# Mutations in a minibinder against a putative aldolase

The target is the putative 4-hydroxy-4-methyl-2-oxoglutarate aldolase of Alcanivorax borkumensis.

Target sequence: MTFVTCDLCDDNADSVCVVTGLNWLSYGGRDAFGGEIVTVKCFEDNSRVKEHLGTDGKGKVLVVDGGGSLRNALIGDMIAENAVKNGWEGVIIYGACRDVDALAKLDIGVITLGCVPIKSVRRDEGQLNIEITFGGVVFRPGEFVYADNNGIITAPKALV

Starting binder sequence: MEEYEKLLRRILKEVRKINPDFKIFAFPLTYHEGKPFVDAVLLIRDEKIKKKARKIVEKFKKELKKLNVFFFLWSEEDFEGSENDPDHKEIKGN

The two are predicted to dock like this:
Amino acid sequence: MTFVTCDLCDDNADSVCVVTGLNWLSYGGRDAFGGEIVTVKCFEDNSRVKEHLGTDGKGKVLVVDGGGSLRNALIGDMIAENAVKNGWEGVIIYGACRDVDALAKLDIGVITLGCVPIKSVRRDEGQLNIEITFGGVVFRPGEFVYADNNGIITAPKALV
Amino acid sequence: MEEYEKLLRRILKEVRKINPDFKIFAFPLTYHEGKPFVDAVLLIRDEKIKKKARKIVEKFKKELKKLNVFFFLWSEEDFEGSENDPDHKEIKGN
């Protein structure tokens, strides 16, 4: 997939929404990725993240509202390796990750607010495929997200 | 008193009919257009009553959605050490 978010914004100004007000860090082996939005809402519990990334993810990006918590990680090397096997384009987490040296070697996008070496507890809580809101943007399942080193944008329909 | 706090107090009263020792903590860490998006946790000591507590919370589903409150059930063991977190707010029943 080849694009630059700057060009997408220039060419689609009427339809793009830009995530703002947050400092994103790229940890995955892909520094540019995009696809159909699939969502998780959770809080310090990676049960639903593991569940979604364990399914077919071709052409999809998982967007996770983890409440912005940096106290524990929602994704590490094992879940990310499984996501690569299932064809996921990337994961965007309003929260934290871990195992960043391993993540950097994987052919997948991983963008989060930071890292912490403690993993979250699996409580079998959380919600799949609801609208989630952070960074001034509503992420709607079935719409599209694109991310690179410039930032994160959404659109109602595929731009590439 | 914030609207989400009023709602959580009502939920606390209802779940305490099952177990008077229930506690709810709120984490209002996210704001969008000046409105809080709140993660709330109900502490469960006894996993056997978790299903009953969830049924009660589900009666407030529409109100929770309207106020952007996301509600989770945690074991008290999972919360241990978090009571000193400056980001949380204990919901008082009275």

Every structure and binding outcome described here is computed rather than measured.

## Candidate 1: R54N and D85G

With the starting binder as the baseline, R54N with D85G sharply lowers predicted affinity. In the baseline, binder R54 forms a salt bridge with target E125, as binder D85 does with target R71. Neither replacement is charged, and the candidate has no reliable bound pose. Lost charge pairing is a plausible cause, though neither mutation can be blamed alone.

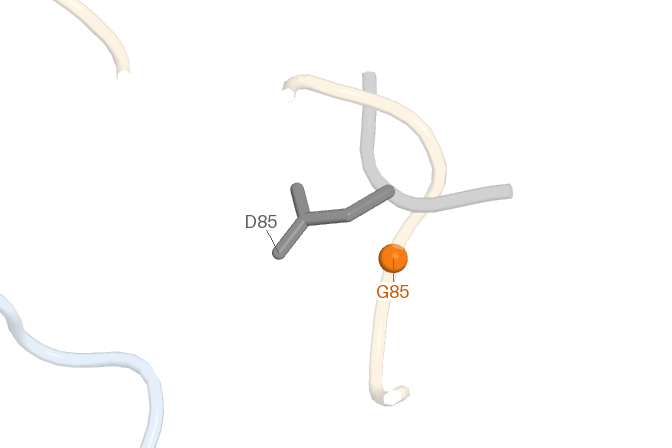
D85G, with the old binder overlaid on the new pose, the old side chain gray and the new residue orange; target residues, elsewhere blue, are too distant to draw. Each close-up shows one of several predicted models, with close polar atoms joined by dashes; the text goes by what most predictions agree on, which may be fewer bonds.

## Candidate 2: S82Y

According to the model, S82Y likely enhances binding. In a binder loop, S82 hydrogen-bonds to target R71. Tyrosine instead hydrogen-bonds to target E44 and lies against both residues, suggesting that a long aromatic side chain with a polar tip suits this charged patch. S82Y enters the baseline.

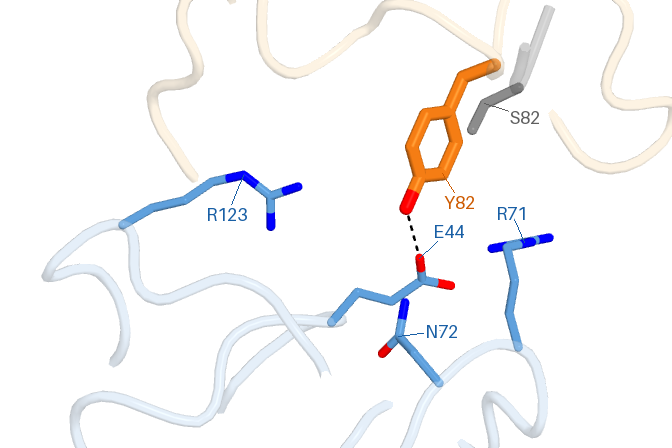
S82Y with target E44, R71, N72 and R123.

## Candidate 3: H32N, L73K and W74L

Predicted binding deteriorates greatly after H32N, L73K and W74L. In the baseline, binder H32 meets target T133 and F134, the backbone of binder L73 hydrogen-bonds to target E125, and binder W74 rests on target F43 and R123. The candidate cannot be placed with confidence. Losing the broad tryptophan ring may matter, but its effect is not isolated.

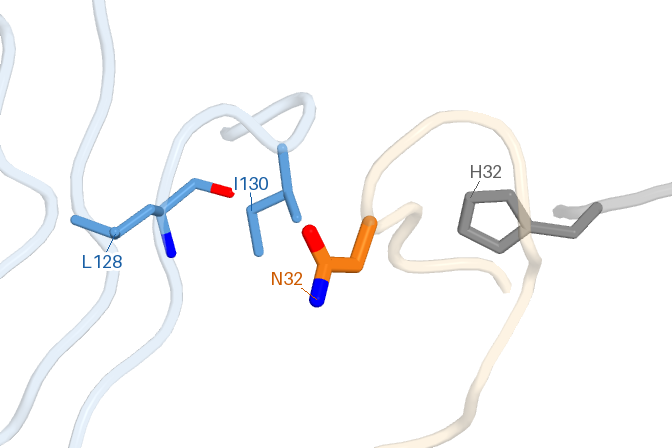
H32N, with the old binder overlaid on the new pose, near target L128 and I130.

## Candidate 4: F37V, F71V and S75P

Together, F37V, F71V and S75P make for a far better predicted binder. In the binder's fourth strand, P75 rests against target R123 where serine had no lasting contact, while position 71 still only grazes target E125. In the third strand, binder position 37 lets go of target T133, and binder V41 now reaches target F43. Binder W74 also gains target E44. The sheet may seat better, though no single mutation can take the credit. All three carry forward.

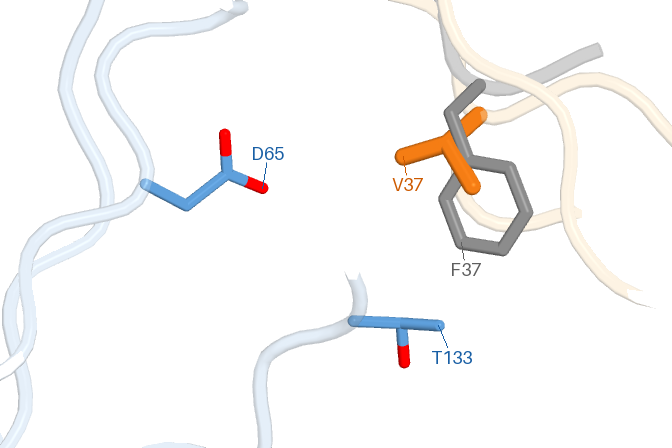
F37V with target D65 and T133.

## Candidate 5: Y82K and K89R

Y82K with K89R leaves the binder's modelled hold looser than the baseline's. Binder K82 gives up the tyrosine's hydrogen bond to target E44 and puts a positive charge beside target R71, whose salt bridge with binder D85 disappears. Binder position 89 makes no lasting contact either way, so the lost bonds and repulsion are the likelier explanation.

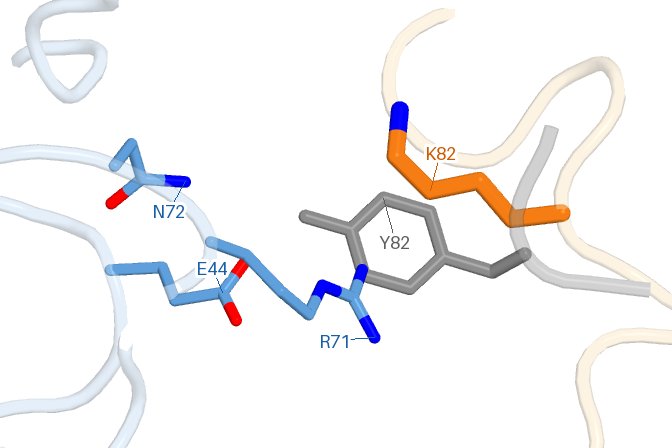
Y82K with target E44, R71 and N72.

## Candidate 6: H32V

In silico, the H32V candidate's affinity is on par with the baseline. In the binder's second strand, valine keeps the histidine's contact with target T133 but not target G136. The imidazole ring appears dispensable, but with nothing gained the baseline keeps H32.

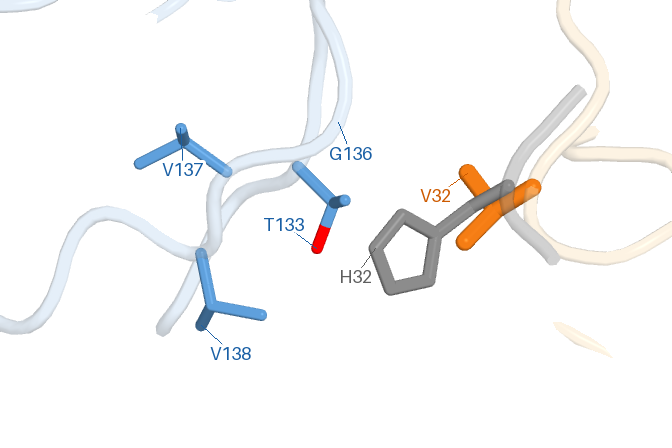
H32V with target T133, G136, V137 and V138.

## Candidate 7: F27V, T30D and H32F

F27V, T30D and H32F keep predicted affinity at about the baseline level. Binder V27 only brushes target F43, against which the phenylalanine sat, while binder F32 extends to the hydrophobic target V137 and V138. Binder D30 preserves the threonine's hydrogen bond to target Y94. Gains and losses may cancel, or each may be small. None is kept.

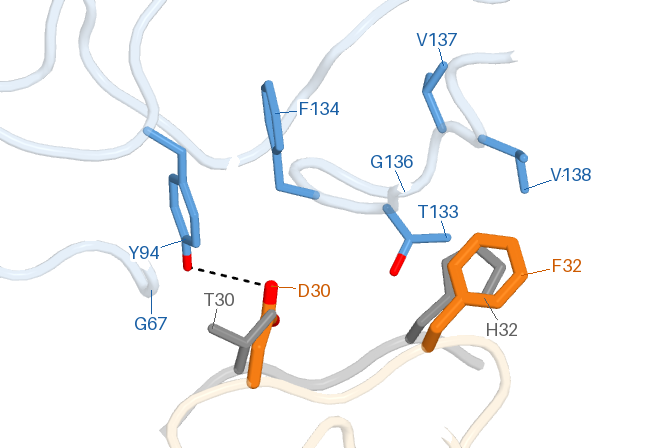
H32F and T30D with target residues including Y94, T133, V137 and V138.

## Candidate 8: D39M, D78V and D85Q

The model indicates that D39M, D78V and D85Q likely diminish binding severely. These binder aspartates pair with target K41, R123 and R71, respectively. With neutral replacements, no dependable pose emerges. This basic surface seems to need acidic partners, although their individual shares are unresolved.

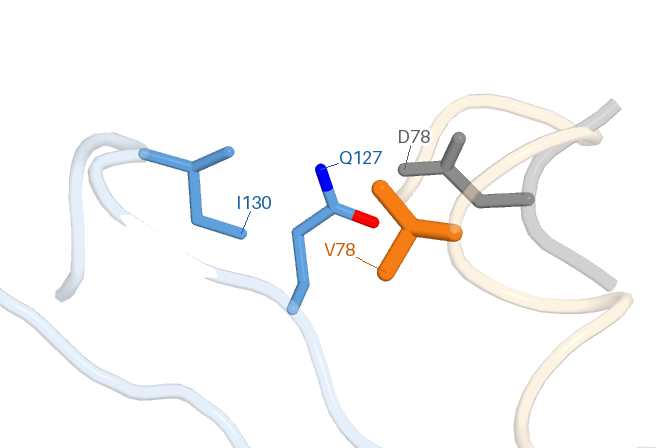
D78V, with the old binder overlaid on the new pose, near target Q127 and I130.

## Candidate 9: H88F

Computed binding remains comparable after H88F. The binder's loop histidine has no persistent contact, whereas phenylalanine lies against target F43 and R71. Meanwhile, binder F27 also reaches target R71, and binder Y82 loses its packing against target E44. The added contacts bring no clear benefit, and the baseline stands.

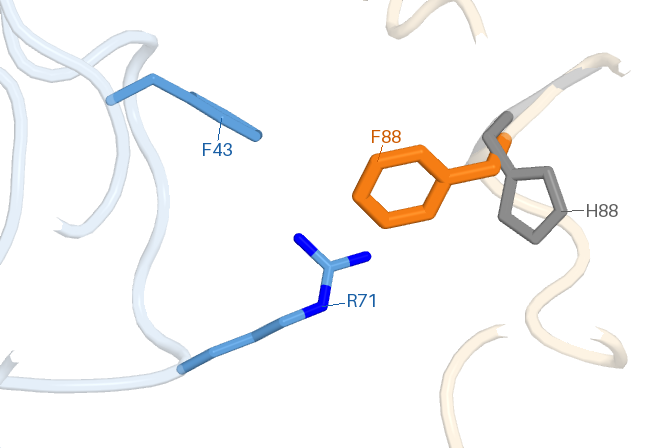
H88F with target F43 and R71.

## Candidate 10: F27V, H32F and R45A

F27V, H32F and R45A make for a slightly worse binder in the prediction. Binder F32 adds target V138, but binder V27 and D39 both come away from target F43, and binder T30 loses its hydrogen bond and packing with target Y94. Binder position 45 has no stable contact before or after. The losses may narrowly outweigh the new packing.

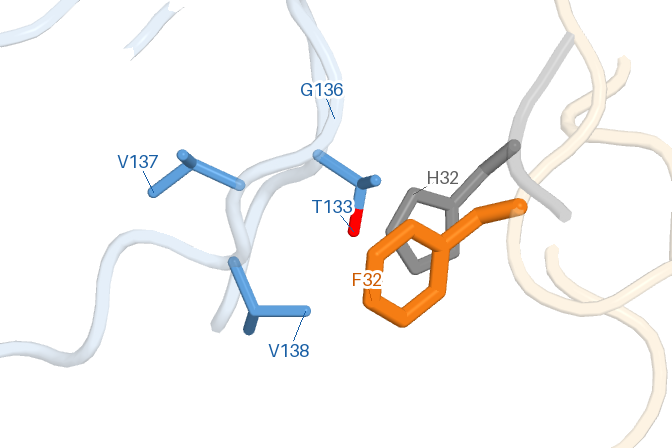
H32F with target T133, G136, V137 and V138.

## Candidate 11: F27V and H88F

F27V with H88F leaves the predicted hold on the target tighter. Binder V27, in the first strand, keeps contact with target F43, while binder F88 settles onto target F43 and R71, which histidine did not engage. Since H88F alone changes little, the smaller valine may help by making room for the new ring. Both mutations join the baseline.

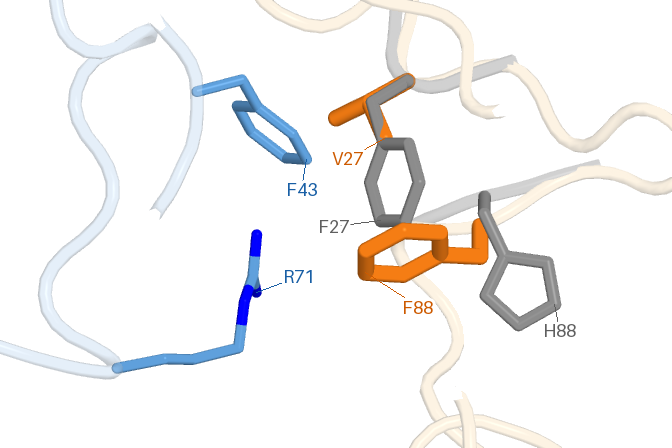
F27V and H88F with target F43 and R71.

## Candidate 12: H32L and R54Y

In silico, affinity declines relative to the baseline with H32L and R54Y. Binder L32 touches target T133 and G136 as histidine does. In the binder's second helix, Y54 replaces the salt bridge to target E125 with a hydrogen bond, and some packing is lost elsewhere. Given the earlier tolerance of valine at position 32, the missing charge is the more probable cause.

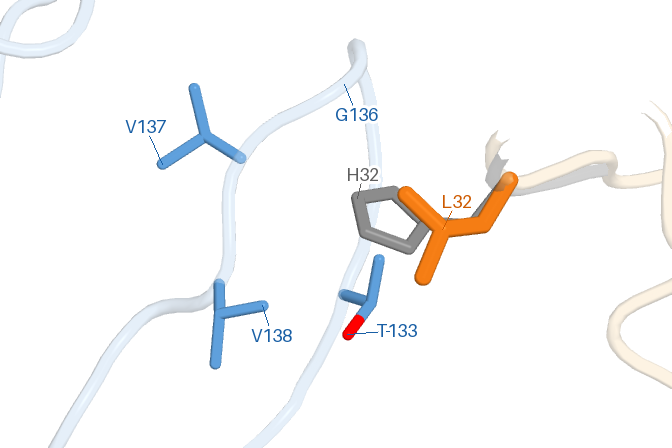
H32L with target T133, G136, V137 and V138.

## Candidate 13: Y31E

Y31E keeps expected affinity near the baseline. Neither side chain at this position in the binder's second strand steadily touches the target, which may be why the new charge is tolerated. The mutation is not retained.

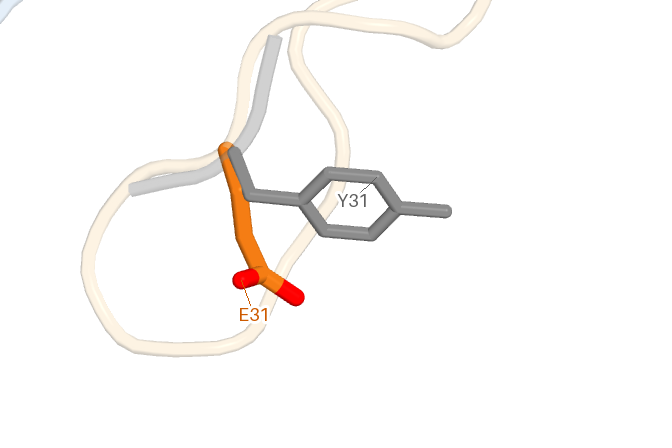
Y31E, with no target residue near enough to draw.

## Candidate 14: F22A

Going by the model, F22A likely has no effect on binding. This binder loop position lacks a lasting target contact as either phenylalanine or alanine, and the small packing shifts elsewhere appear inconsequential. The baseline keeps F22.

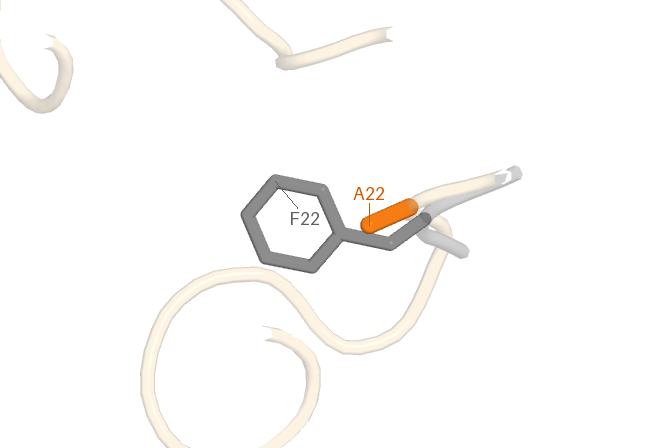
F22A, with no target residue within drawing range.

## Candidate 15: F88Y

Modelled binding deteriorates after F88Y. Binder Y88 retains the ring's contacts with target F43 and R71 and adds a hydrogen bond to target E44, so the contacts do not explain the decline. One possibility is that stripping water from the hydroxyl costs more than the bond returns.

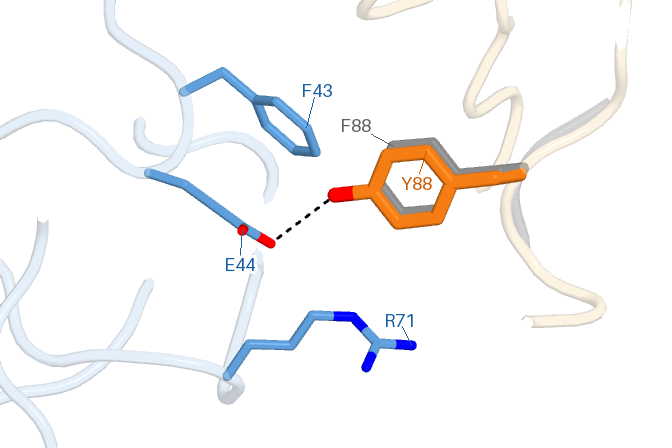
F88Y with target F43, E44 and R71.

## Candidate 16: F70S and W74Y

F70S and W74Y make for a much worse predicted binder. Both shrink aromatic residues of the binder's fourth strand. Binder S70 keeps target K41 but loses target I130. Binder Y74 still meets target F43 and R123 and adds a hydrogen bond to the F43 backbone, while trading target E44 for E125. Binder Y82 also loses its hydrogen bond to target E44 and its packing against target R71. The larger rings may support both the strand and the following loop.

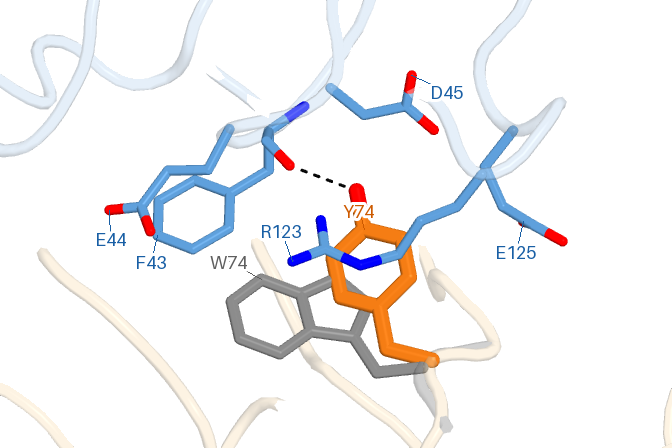
W74Y with target F43, E44, D45, R123 and E125.

## Candidate 17: T30L, V71I and Y82K

T30L, V71I and Y82K leave the computed hold looser than the baseline's. Binder L30 touches target Y94 and F134 but lacks the threonine's hydrogen bond, and binder I71, like valine, only skims target E125. Binder K82 hardly reaches target E44, and binder D85 again loses its salt bridge to target R71. The resemblance to candidate 5 implicates Y82K without isolating it.

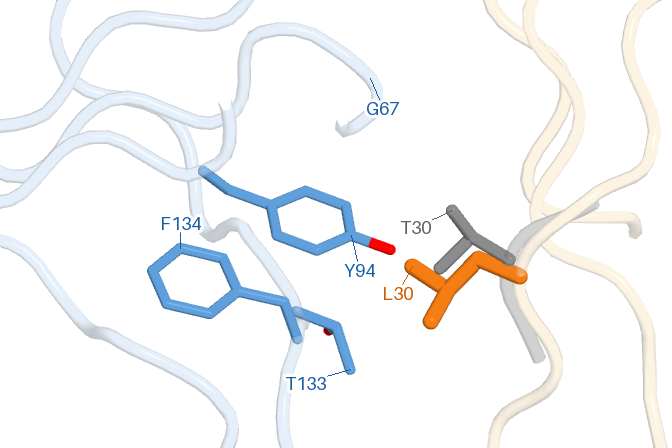
T30L with target G67, Y94, T133 and F134.

## The final design and what the target wants

Candidate 11 is the best overall and is predicted to bind far better than the start. It carries F27V, F37V, F71V, S75P, S82Y and H88F, and its interface is modelled with confidence.

Final binder sequence: MEEYEKLLRRILKEVRKINPDFKIFAVPLTYHEGKPVVDAVLLIRDEKIKKKARKIVEKFKKELKKLNVFVFLWPEEDFEGYENDPDFKEIKGN

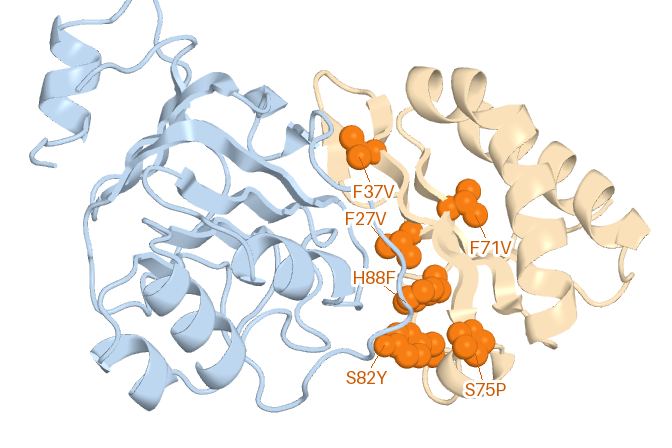
The final complex, with the target pale blue, the binder pale orange and side chains that differ from the start as orange spheres.

The predictions favor a hydrophobic cluster around target F43, formed by binder V27, V41, F72, W74 and F88, with binder F70 covering target K41 and I130. On the binder, they prefer valine at 27 paired with phenylalanine at 88, tyrosine at 82 to span target E44 and R71, and V37, V71 and P75 as a set.

Around this cluster, they favor complementary charges: binder D39 against target K41, binder D78 against target R123, binder D85 and D87 against target R71, and binder K50 and R54 against target E125. Hydrogen bonds also link binder T30 to target Y94 and the binder L73 backbone to target E125.

Binder positions 22, 31 and 32 appear tolerant. The predictions disfavor tyrosine at binder position 88, as well as combinations that neutralize the salt bridges, shrink the rings at 70 and 74, or put lysine at 82.